# Designing a nanobody against a Fusobacterium protein

The target is a Suppressor of fused-like domain-containing protein from Fusobacterium.

Target sequence, possibly a single domain: MIFHTYEWKEEYKPSSLMKGLELLKEKFEHYQVRENMIQKFHYYTENIDGYWVSFPIIVEKERAYFCPVLIEPFNNDLYQNLEDLQIKFLIRINTVPELKDKFIVK

Starting nanobody, numbered sequentially rather than by an antibody scheme: QVQLVESGGGLVQPGGRLRLSCAASGFKGPILLTQWYRQSPGTERELVAAIGGRRGVTDYGDSVKGRFTISRDNAKTTVYLEMNSLKPEDTATYYCSAAYRNRFYWGRGTQVTVSS

Computed backbone of the complex, before any changes:
């Protein structure tokens, strides 16, 4: 099993990032935000082969990055292919002008 | 030295087809993602198609979905874009891009012109 941390690679520009994250909502079935004092978690969710797959982006004061994918209910085949799930998410992100080519492997 | 070289562009009539190739050389490990972008004068580059990961996950920009197909050879050194049912709106410079390690690499582009 392989996954990577993808992080915003350019100078951090909160307004551009937040606009892009809002537009990204339209490319997924569900969207949810959770937060604590220092982190805001943006969950983008869609159904893949009968499983709910959530792609988290974490926004902090000076950076934004991916978290590991969440799969409900658990599916071992999808879990063994987390890298491919992250690639699918990255491609979807790159269709958004404000986000294209901003996230890259850390 | 890593290098991406696009080929296969040209002039074609509406409704026609073309096959673009992106040949990768000098990469010393796996390429995570290979993308085709296109750009018309006065616009920003837009994603056309992408392929990546061990199983060859693909996706497409909305305007080309159903008409274009991205694929790669078994050695994963060449990525293809099959372009069918071409429209004047597809006229652009097409760029190949590779996500490798911690950078995106770019080719110099190939021109596609769809015109009567």
């Amino acid at each position: 099993m392989i996954f990577h941390t993808y992080e915003w690679k350019e100078e951090y520009k909160p307004s551009s990032l937040m606009k892009g994250l809002e537009l990204l909502k339209e490319k997924f079935e569900h969207y949810q935000v959770r937060e604590n004092m220092i982190q805001k978690f943006h969950y983008y969710t869609e159904n893949i082969d009968g499983y709910w797959v959530s792609f988290p982006i974490i926004v902090e004061k000076e950076r934004a990055y991916f978290c590991p994918v969440l799969i409900e209910p658990f599916n071992n085949d999808l879990y063994q292919n987390l890298e491919d799930l992250q690639i699918k998410f990255l491609i979807r992100i790159n269709t958004v002008p404000e986000l294209k080519d901003k996230f890259i492997v850390k | 030295q890593v290098q991406l070289v696009e080929s296969g562009g040209g002039l074609v009539q509406p409704g026609g087809r073309l096959r673009l190739s992106c040949a990768a050389s000098g990469f010393k490990g796996p390429i995570l993602l290979t993308q085709w972008y296109r750009q018309s004068p006065g616009t920003e580059r837009e994603l056309v198609a992408a392929i990546g990961g061990r199983r060859g996950v693909t996706d497409y920009g909305d305007s080309v979905k159903g008409r274009f197909t991205i694929s790669r050879d078994n050695a994963k050194t060449t990525v293809y874009l099959e372009m069918n049912s071409l429209k004047p709106e597809d006229t652009a410079t097409y760029y190949c891009s590779a996500a490798y390690r911690n950078r995106f690499y770019w080719g110099r582009g190939t021109q596609v012109t769809v015109s009567s």

All structures here are modeled, and every effect on binding is a computed estimate that no experiment has tested.

## CDR2 and the target's helical face

Q: Does the variant with glycine 53 to histidine and arginine 54 to serine outperform the starting nanobody at binding?

A: No, it is predicted to underperform badly. In the starting binder, Gly53 skims target Asp84 and Ile87, while Arg54 hydrogen bonds to target Asn81, to the backbone of Gln80 and, through its own backbone, to Asp84. The variant has no reliable bound structure. Crowding at 53 or lost bonds at 54 could be responsible, and the starting design remains the current lead.

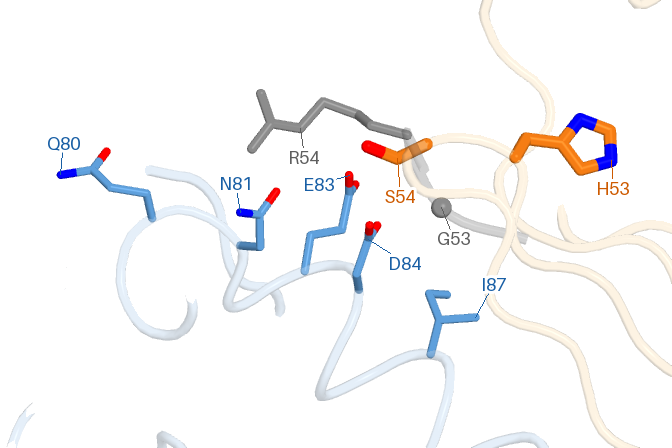
Glycine 53 to histidine and arginine 54 to serine, overlaid on the earlier pose near target Gln80, Asn81 and Asp84, with old side chains gray, new ones orange and target residues blue. Here and below, any dashes link polar atoms that lie close in one sampled model; the text counts only contacts that most of the models share.

Q: How does aspartate 59 to glutamine change affinity for the target?

A: It is predicted to lower it sharply. Binder Asp59 rests against target Ile91 and forms a salt bridge with Arg92. Glutamine is longer and neutral, so it may spoil both the fit and the charge pairing, though its modeled placement is too uncertain to tell.

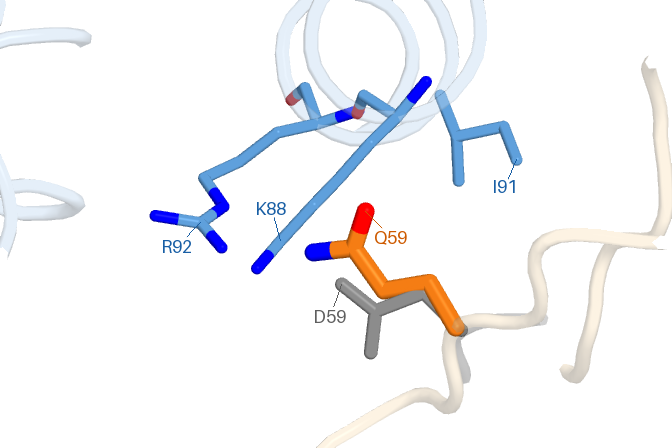
Aspartate 59 to glutamine, with target Lys88, Ile91 and Arg92.

## The three loops along the target's strand and helix

Q: Is it true, as my colleague thinks, that the phenylalanine 104 to tryptophan variant binds more poorly than the current lead?

A: No, it is predicted to bind more strongly, and it becomes the current lead. In CDR3, either ring lies against target Asp101 and Ile104, but tryptophan adds a hydrogen bond to the backbone of target Phe103. Its ring NH, a donor that phenylalanine lacks, plausibly explains the gain. Elsewhere, binder Trp106 picks up contact with target Asp101, and binder Arg54 loses its bond to Asn81.

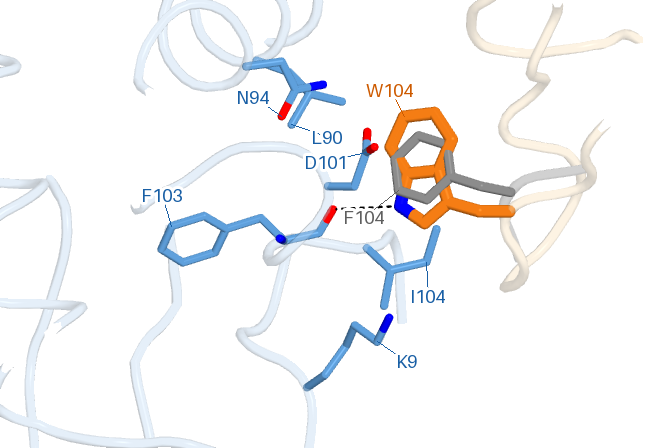
Phenylalanine 104 to tryptophan, with target Asn94, Asp101, Phe103 and Ile104.

Q: Does the glycine 52 to serine variant lose affinity for the target?

A: Yes, the predicted loss is large. Binder Gly52 in CDR2 only grazes target Ile87, yet the serine variant cannot be placed with confidence. So slight a contact does not explain the result. The loop may need glycine's small size or its unusual backbone angles.

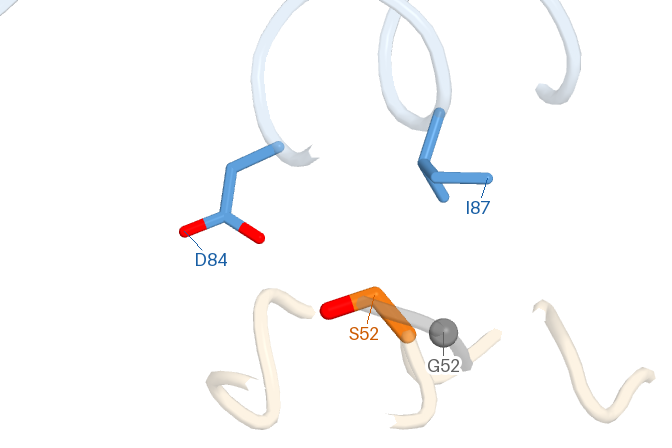
Glycine 52 to serine, with target Asp84 and Ile87.

Q: Does leucine 32 to tyrosine leave affinity intact?

A: No, modeled affinity drops. Binder Leu32 in CDR1 nestles among target Tyr6, Glu83, Ile87 and Val105, whereas tyrosine meets only His4 and Val105. Binder Trp104 also loses its hydrogen bond, and Trp106 its contact with target Asp101. In this setting, the larger ring seems to disturb the neighboring loop.

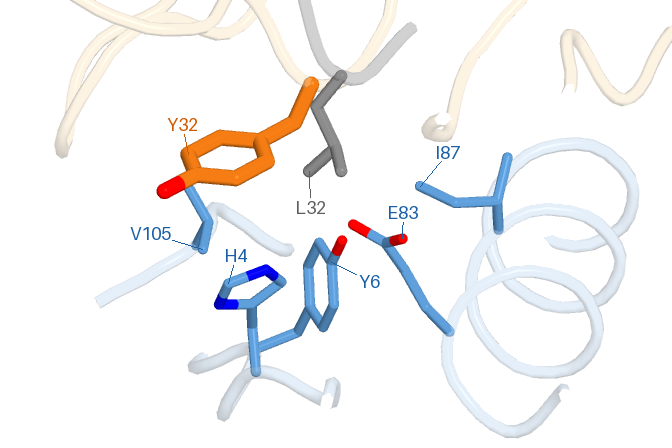
Leucine 32 to tyrosine, with target His4, Tyr6, Glu83, Ile87 and Val105.

Q: Would arginine 103 to lysine make the binder better?

A: Probably not; predicted binding looks about the same. Both CDR3 side chains are long and positive, and both merely brush target Ile104. Binder Asp59 loses its packing against target Ile91 at no evident cost. The current lead keeps arginine.

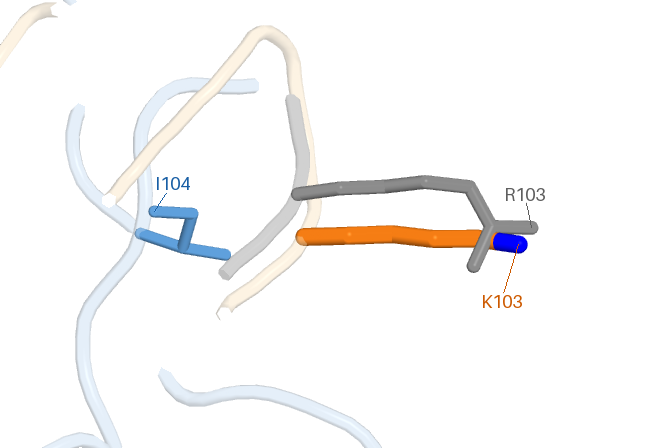
Arginine 103 to lysine, with target Ile104.

## Around target Asp84, Ile87 and Ile91

Q: Does the arginine 54 to glycine variant outperform the current lead at binding?

A: No, it is expected to fall far short. The backbone of binder Arg54 hydrogen bonds to target Asp84, while Gly54 makes no lasting contact. Glycine could in principle form the same bond, so the arginine side chain may help hold CDR2 in shape or draw it toward this acidic patch.

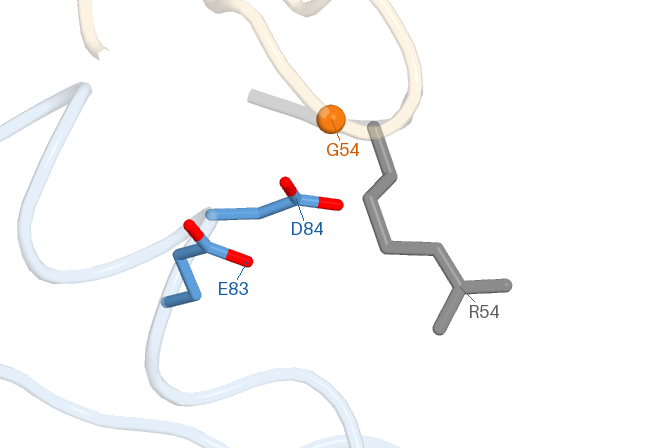
Arginine 54 to glycine, with target Glu83 and Asp84.

Q: How do glycine 53 to proline, arginine 55 to aspartate and aspartate 59 to glutamate together change affinity?

A: They probably lower it, according to the prediction. Binder Arg55 hydrogen bonds to target Asn81 and both packs against and bonds to Asp84. Asp55 keeps none of this, perhaps because the two aspartates repel. Binder Glu59 retains the packing on target Ile91, Pro53 and Val57 settle against Ile87, and Arg54 gains salt bridges to target Glu83 and Asp84. These additions apparently fail to compensate, although no single replacement can be blamed.

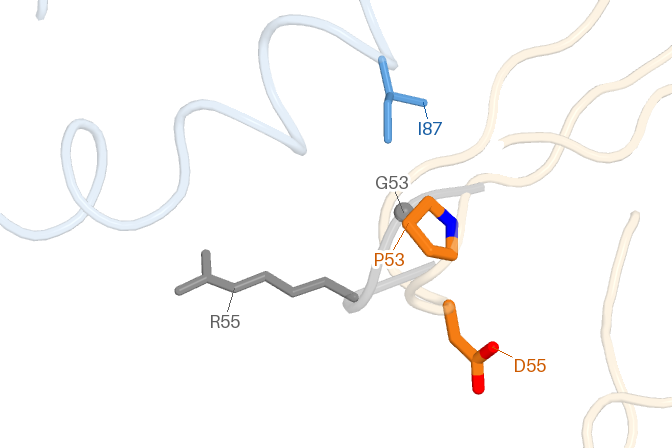
Arginine 55 to aspartate and glycine 53 to proline near target Ile87, with the old binder overlaid on the new pose.

Q: My colleague thinks the leucine 33 to arginine variant binds more poorly than the current lead. Is that true?

A: Yes, the prediction agrees by a wide margin. Binder Leu33 in CDR1 sits against target Leu90 and Ile91, and no dependable complex emerges with arginine. Burying a long, charged side chain on this hydrophobic patch is likely to be costly.

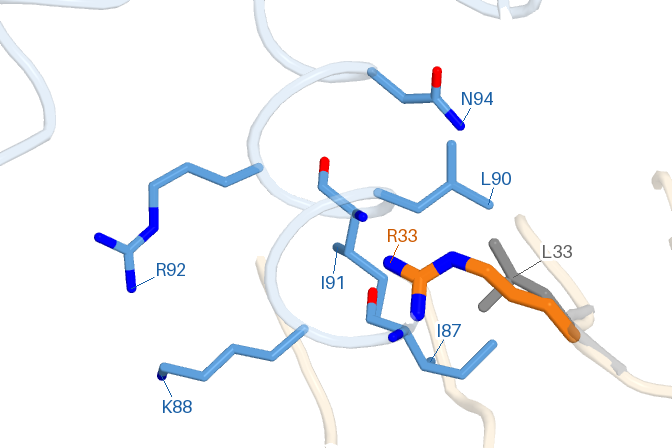
Leucine 33 to arginine, overlaid on the earlier pose near target Ile87, Leu90, Ile91 and Asn94.

Q: Does the glycine 53 to valine variant lose affinity?

A: Yes, computed affinity falls steeply. Binder Gly53 lightly touches target Asp84 and Ile87, and with valine the binding arrangement becomes uncertain. A branched side chain may crowd the helix or strain the loop. That would fit the histidine and proline variants too, though both carry other replacements.

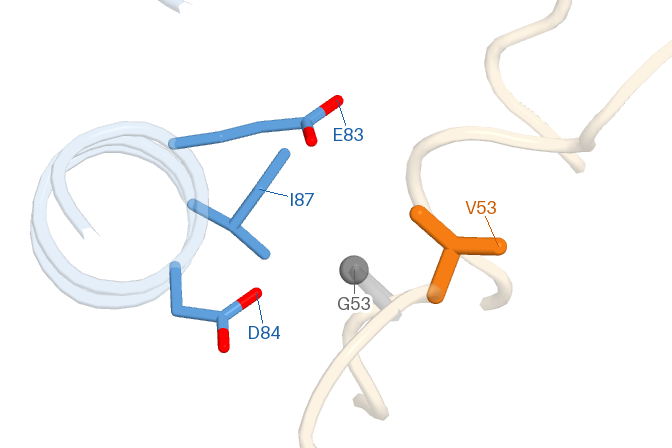
Glycine 53 to valine, with target Glu83, Asp84 and Ile87.

## CDR3 and the neighboring loops

Q: Do alanine 50 to threonine and tryptophan 104 to lysine leave affinity intact?

A: No, predicted affinity drops greatly, and the variant finds no convincing bound position. In the current lead, Ala50 of CDR2 fits against target Ile91, while Trp104 packs and hydrogen bonds along the target's strand. Threonine adds bulk and polarity at a hydrophobic contact, and lysine removes the aromatic ring. Either could do the damage.

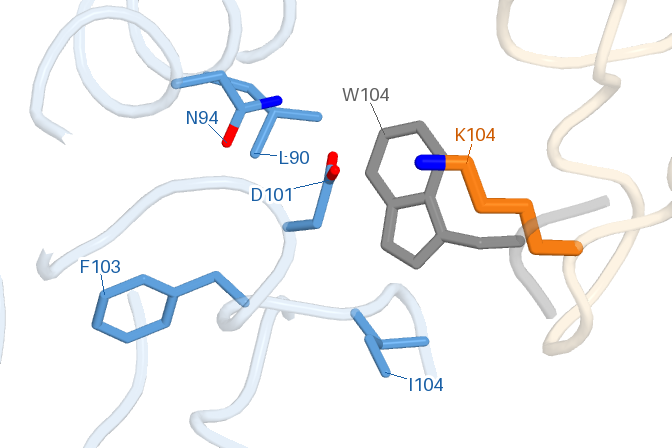
Tryptophan 104 to lysine, with target Asn94, Asp101, Phe103 and Ile104.

Q: Would arginine 101 to lysine, arginine 103 to phenylalanine and tryptophan 104 to tyrosine make the binder better?

A: Probably, yes. Predicted binding improves, and all three replacements enter the current lead. Binder Tyr104 preserves the packing against target Asp101 and Ile104 and the bond to the backbone of target Phe103, presumably using its hydroxyl as the donor.

Binder Lys101 skims target Ile104 and Val105, where arginine reaches only Val105, and binder position 103 still just brushes Ile104. Binder Leu32 loses its packing on Val105. These contacts do not explain the gain or single out a replacement.

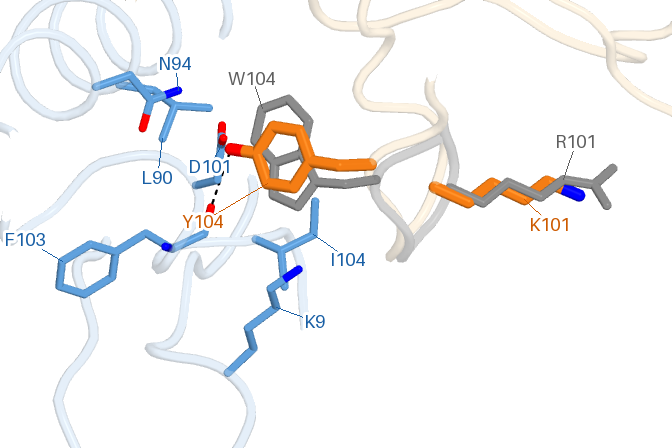
Tryptophan 104 to tyrosine and arginine 101 to lysine, with target Asn94, Asp101, Phe103 and Ile104.

Q: Does the lysine 101 to valine variant outperform the current lead?

A: No, it underperforms in predicted binding. Valine keeps lysine's faint contact with target Val105 and loses the one with Ile104, while binder Arg45 gains a salt bridge to target Asp101. The contacts offer no clear cause, but a flexible, charged residue may suit this loop better.

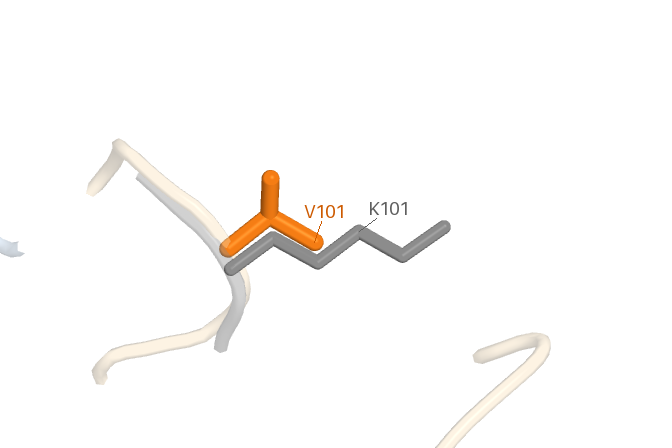
Lysine 101 to valine, with no target residue near enough to draw.

Q: How does valine 57 to threonine change affinity?

A: It is expected to leave it about unchanged. Binder Val57 in CDR2 leans on target Asp84 and Lys88. Threonine, similar in shape, keeps the Lys88 contact and hydrogen bonds to Asp84 instead of packing against it. The trade appears even, and valine stays.

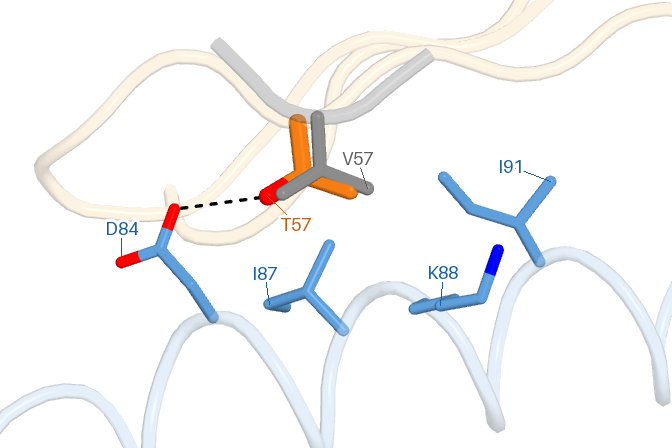
Valine 57 to threonine, with target Asp84, Ile87, Lys88 and Ile91.

Q: Is it true, as my colleague suspects, that the variant with leucine 32 to tyrosine and phenylalanine 103 to lysine binds more poorly than the current lead?

A: No, it is predicted to bind more strongly, and both replacements are carried forward. Binder Leu32 makes only glancing contacts in the current lead. Tyr32 packs against target Ile87, Ile104 and Val105 and hydrogen bonds to the Val105 backbone. Binder Tyr104 gains a bond to target Asn94, while Lys103, like phenylalanine, just grazes Ile104.

Tyrosine 32 alone fares worse in the earlier Trp104 design, so the revised CDR3 may accommodate it better. Lys103 arrives with it, however, and the credit cannot be separated.

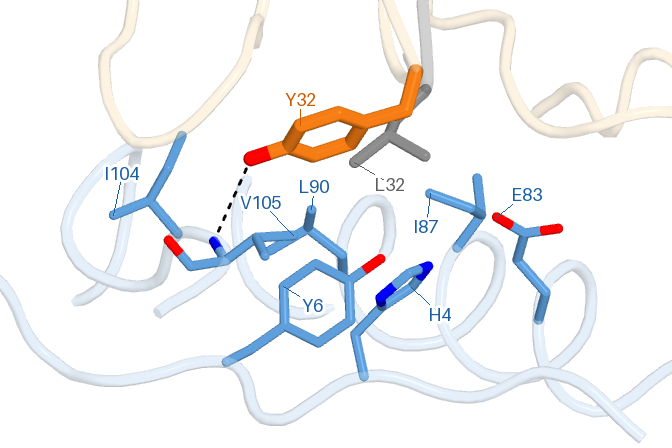
Leucine 32 to tyrosine, with target Ile87, Ile104 and Val105.

Q: Does the glycine 52 to lysine variant lose affinity?

A: Yes, a heavy loss is predicted. Binder Gly52 makes only slight contact with target Ile87, and lysine, like serine, leaves no trustworthy model of the complex. Similar results from a small and a long side chain suggest that this spot needs glycine itself.

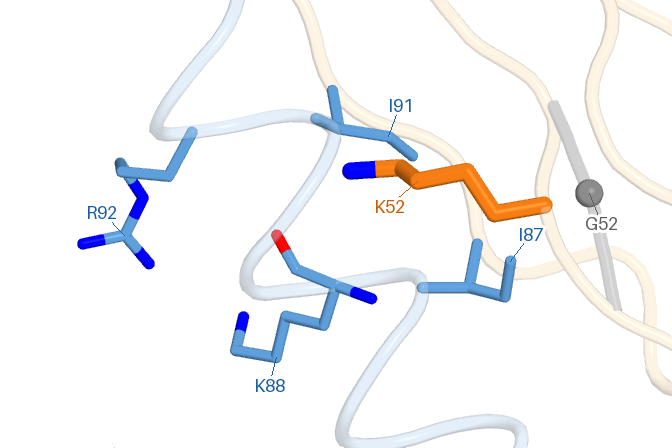
Glycine 52 to lysine, overlaid on the earlier pose near target Ile87, Lys88, Ile91 and Arg92.

Q: Does tyrosine 104 to phenylalanine leave affinity intact?

A: No, modeled affinity drops sharply, so tyrosine stays. The ring still lies against target Asp101 and Ile104, but the hydrogen bonds to target Asn94 and the Phe103 backbone vanish. Binder Tyr32 also loses its packing on Ile104. Only a hydroxyl has been removed, which points strongly to the value of its bonds.

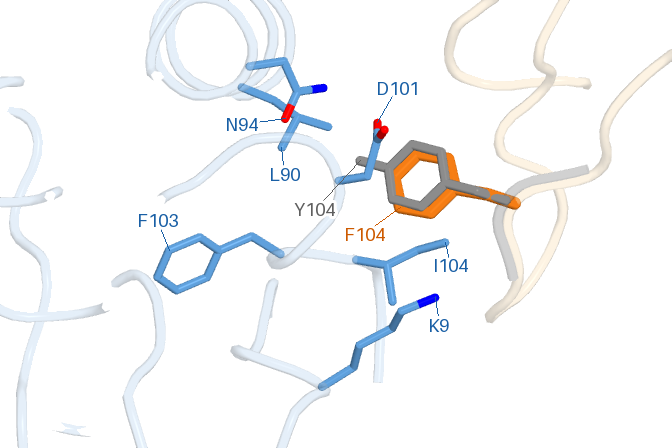
Tyrosine 104 to phenylalanine, with target Asn94, Asp101, Phe103 and Ile104.

## The whole interface

The best design carries leucine 32 to tyrosine, arginine 101 to lysine, arginine 103 to lysine and phenylalanine 104 to tyrosine. It is predicted to bind far better than the starting nanobody, and its interface is modeled with confidence.

Final sequence: QVQLVESGGGLVQPGGRLRLSCAASGFKGPIYLTQWYRQSPGTERELVAAIGGRRGVTDYGDSVKGRFTISRDNAKTTVYLEMNSLKPEDTATYYCSAAYKNKYYWGRGTQVTVSS

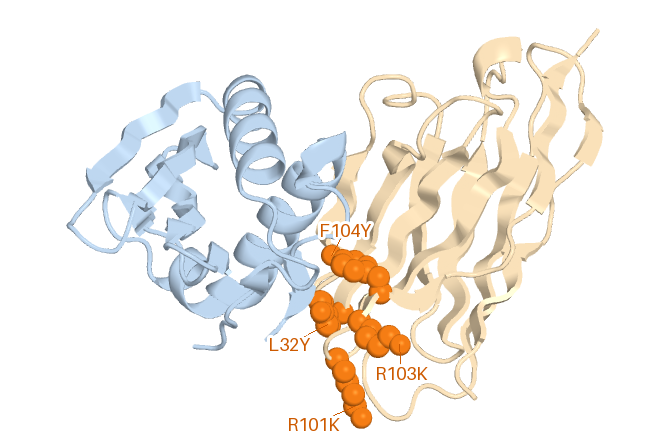
The final complex, with the target pale blue, the binder pale orange and side chains that differ from the start shown as orange spheres.

Along the target's strand, the predictions favor aromatic side chains that can also donate hydrogen bonds. Binder Tyr104 is the clearest case, bridging target Asn94 and the Phe103 backbone. Binder Tyr32 reaches the backbone of target Val105, but is favored only alongside the revised CDR3. Lysine is preferred to valine at binder position 101, while position 103 appears more tolerant.

On the helical face, the favored designs keep hydrophobic Leu33 and small Ala50 against target Ile91, Arg54 and Arg55 beside target Asn81 and Asp84, and Asp59 opposite target Arg92. Binder position 57 accepts valine or threonine. Binder Gln35, Tyr37, Glu44, Leu47 and Trp106 complete the interface around target Asn94, Thr95, Lys100 and Asp101, though no variant probes them.

The predictions argue against adding side chains at binder Gly52 or Gly53, putting a charge at 33, stripping the CDR2 arginines, exchanging Asp59 for glutamine, or leaving the ring at 104 without a hydrogen bond donor.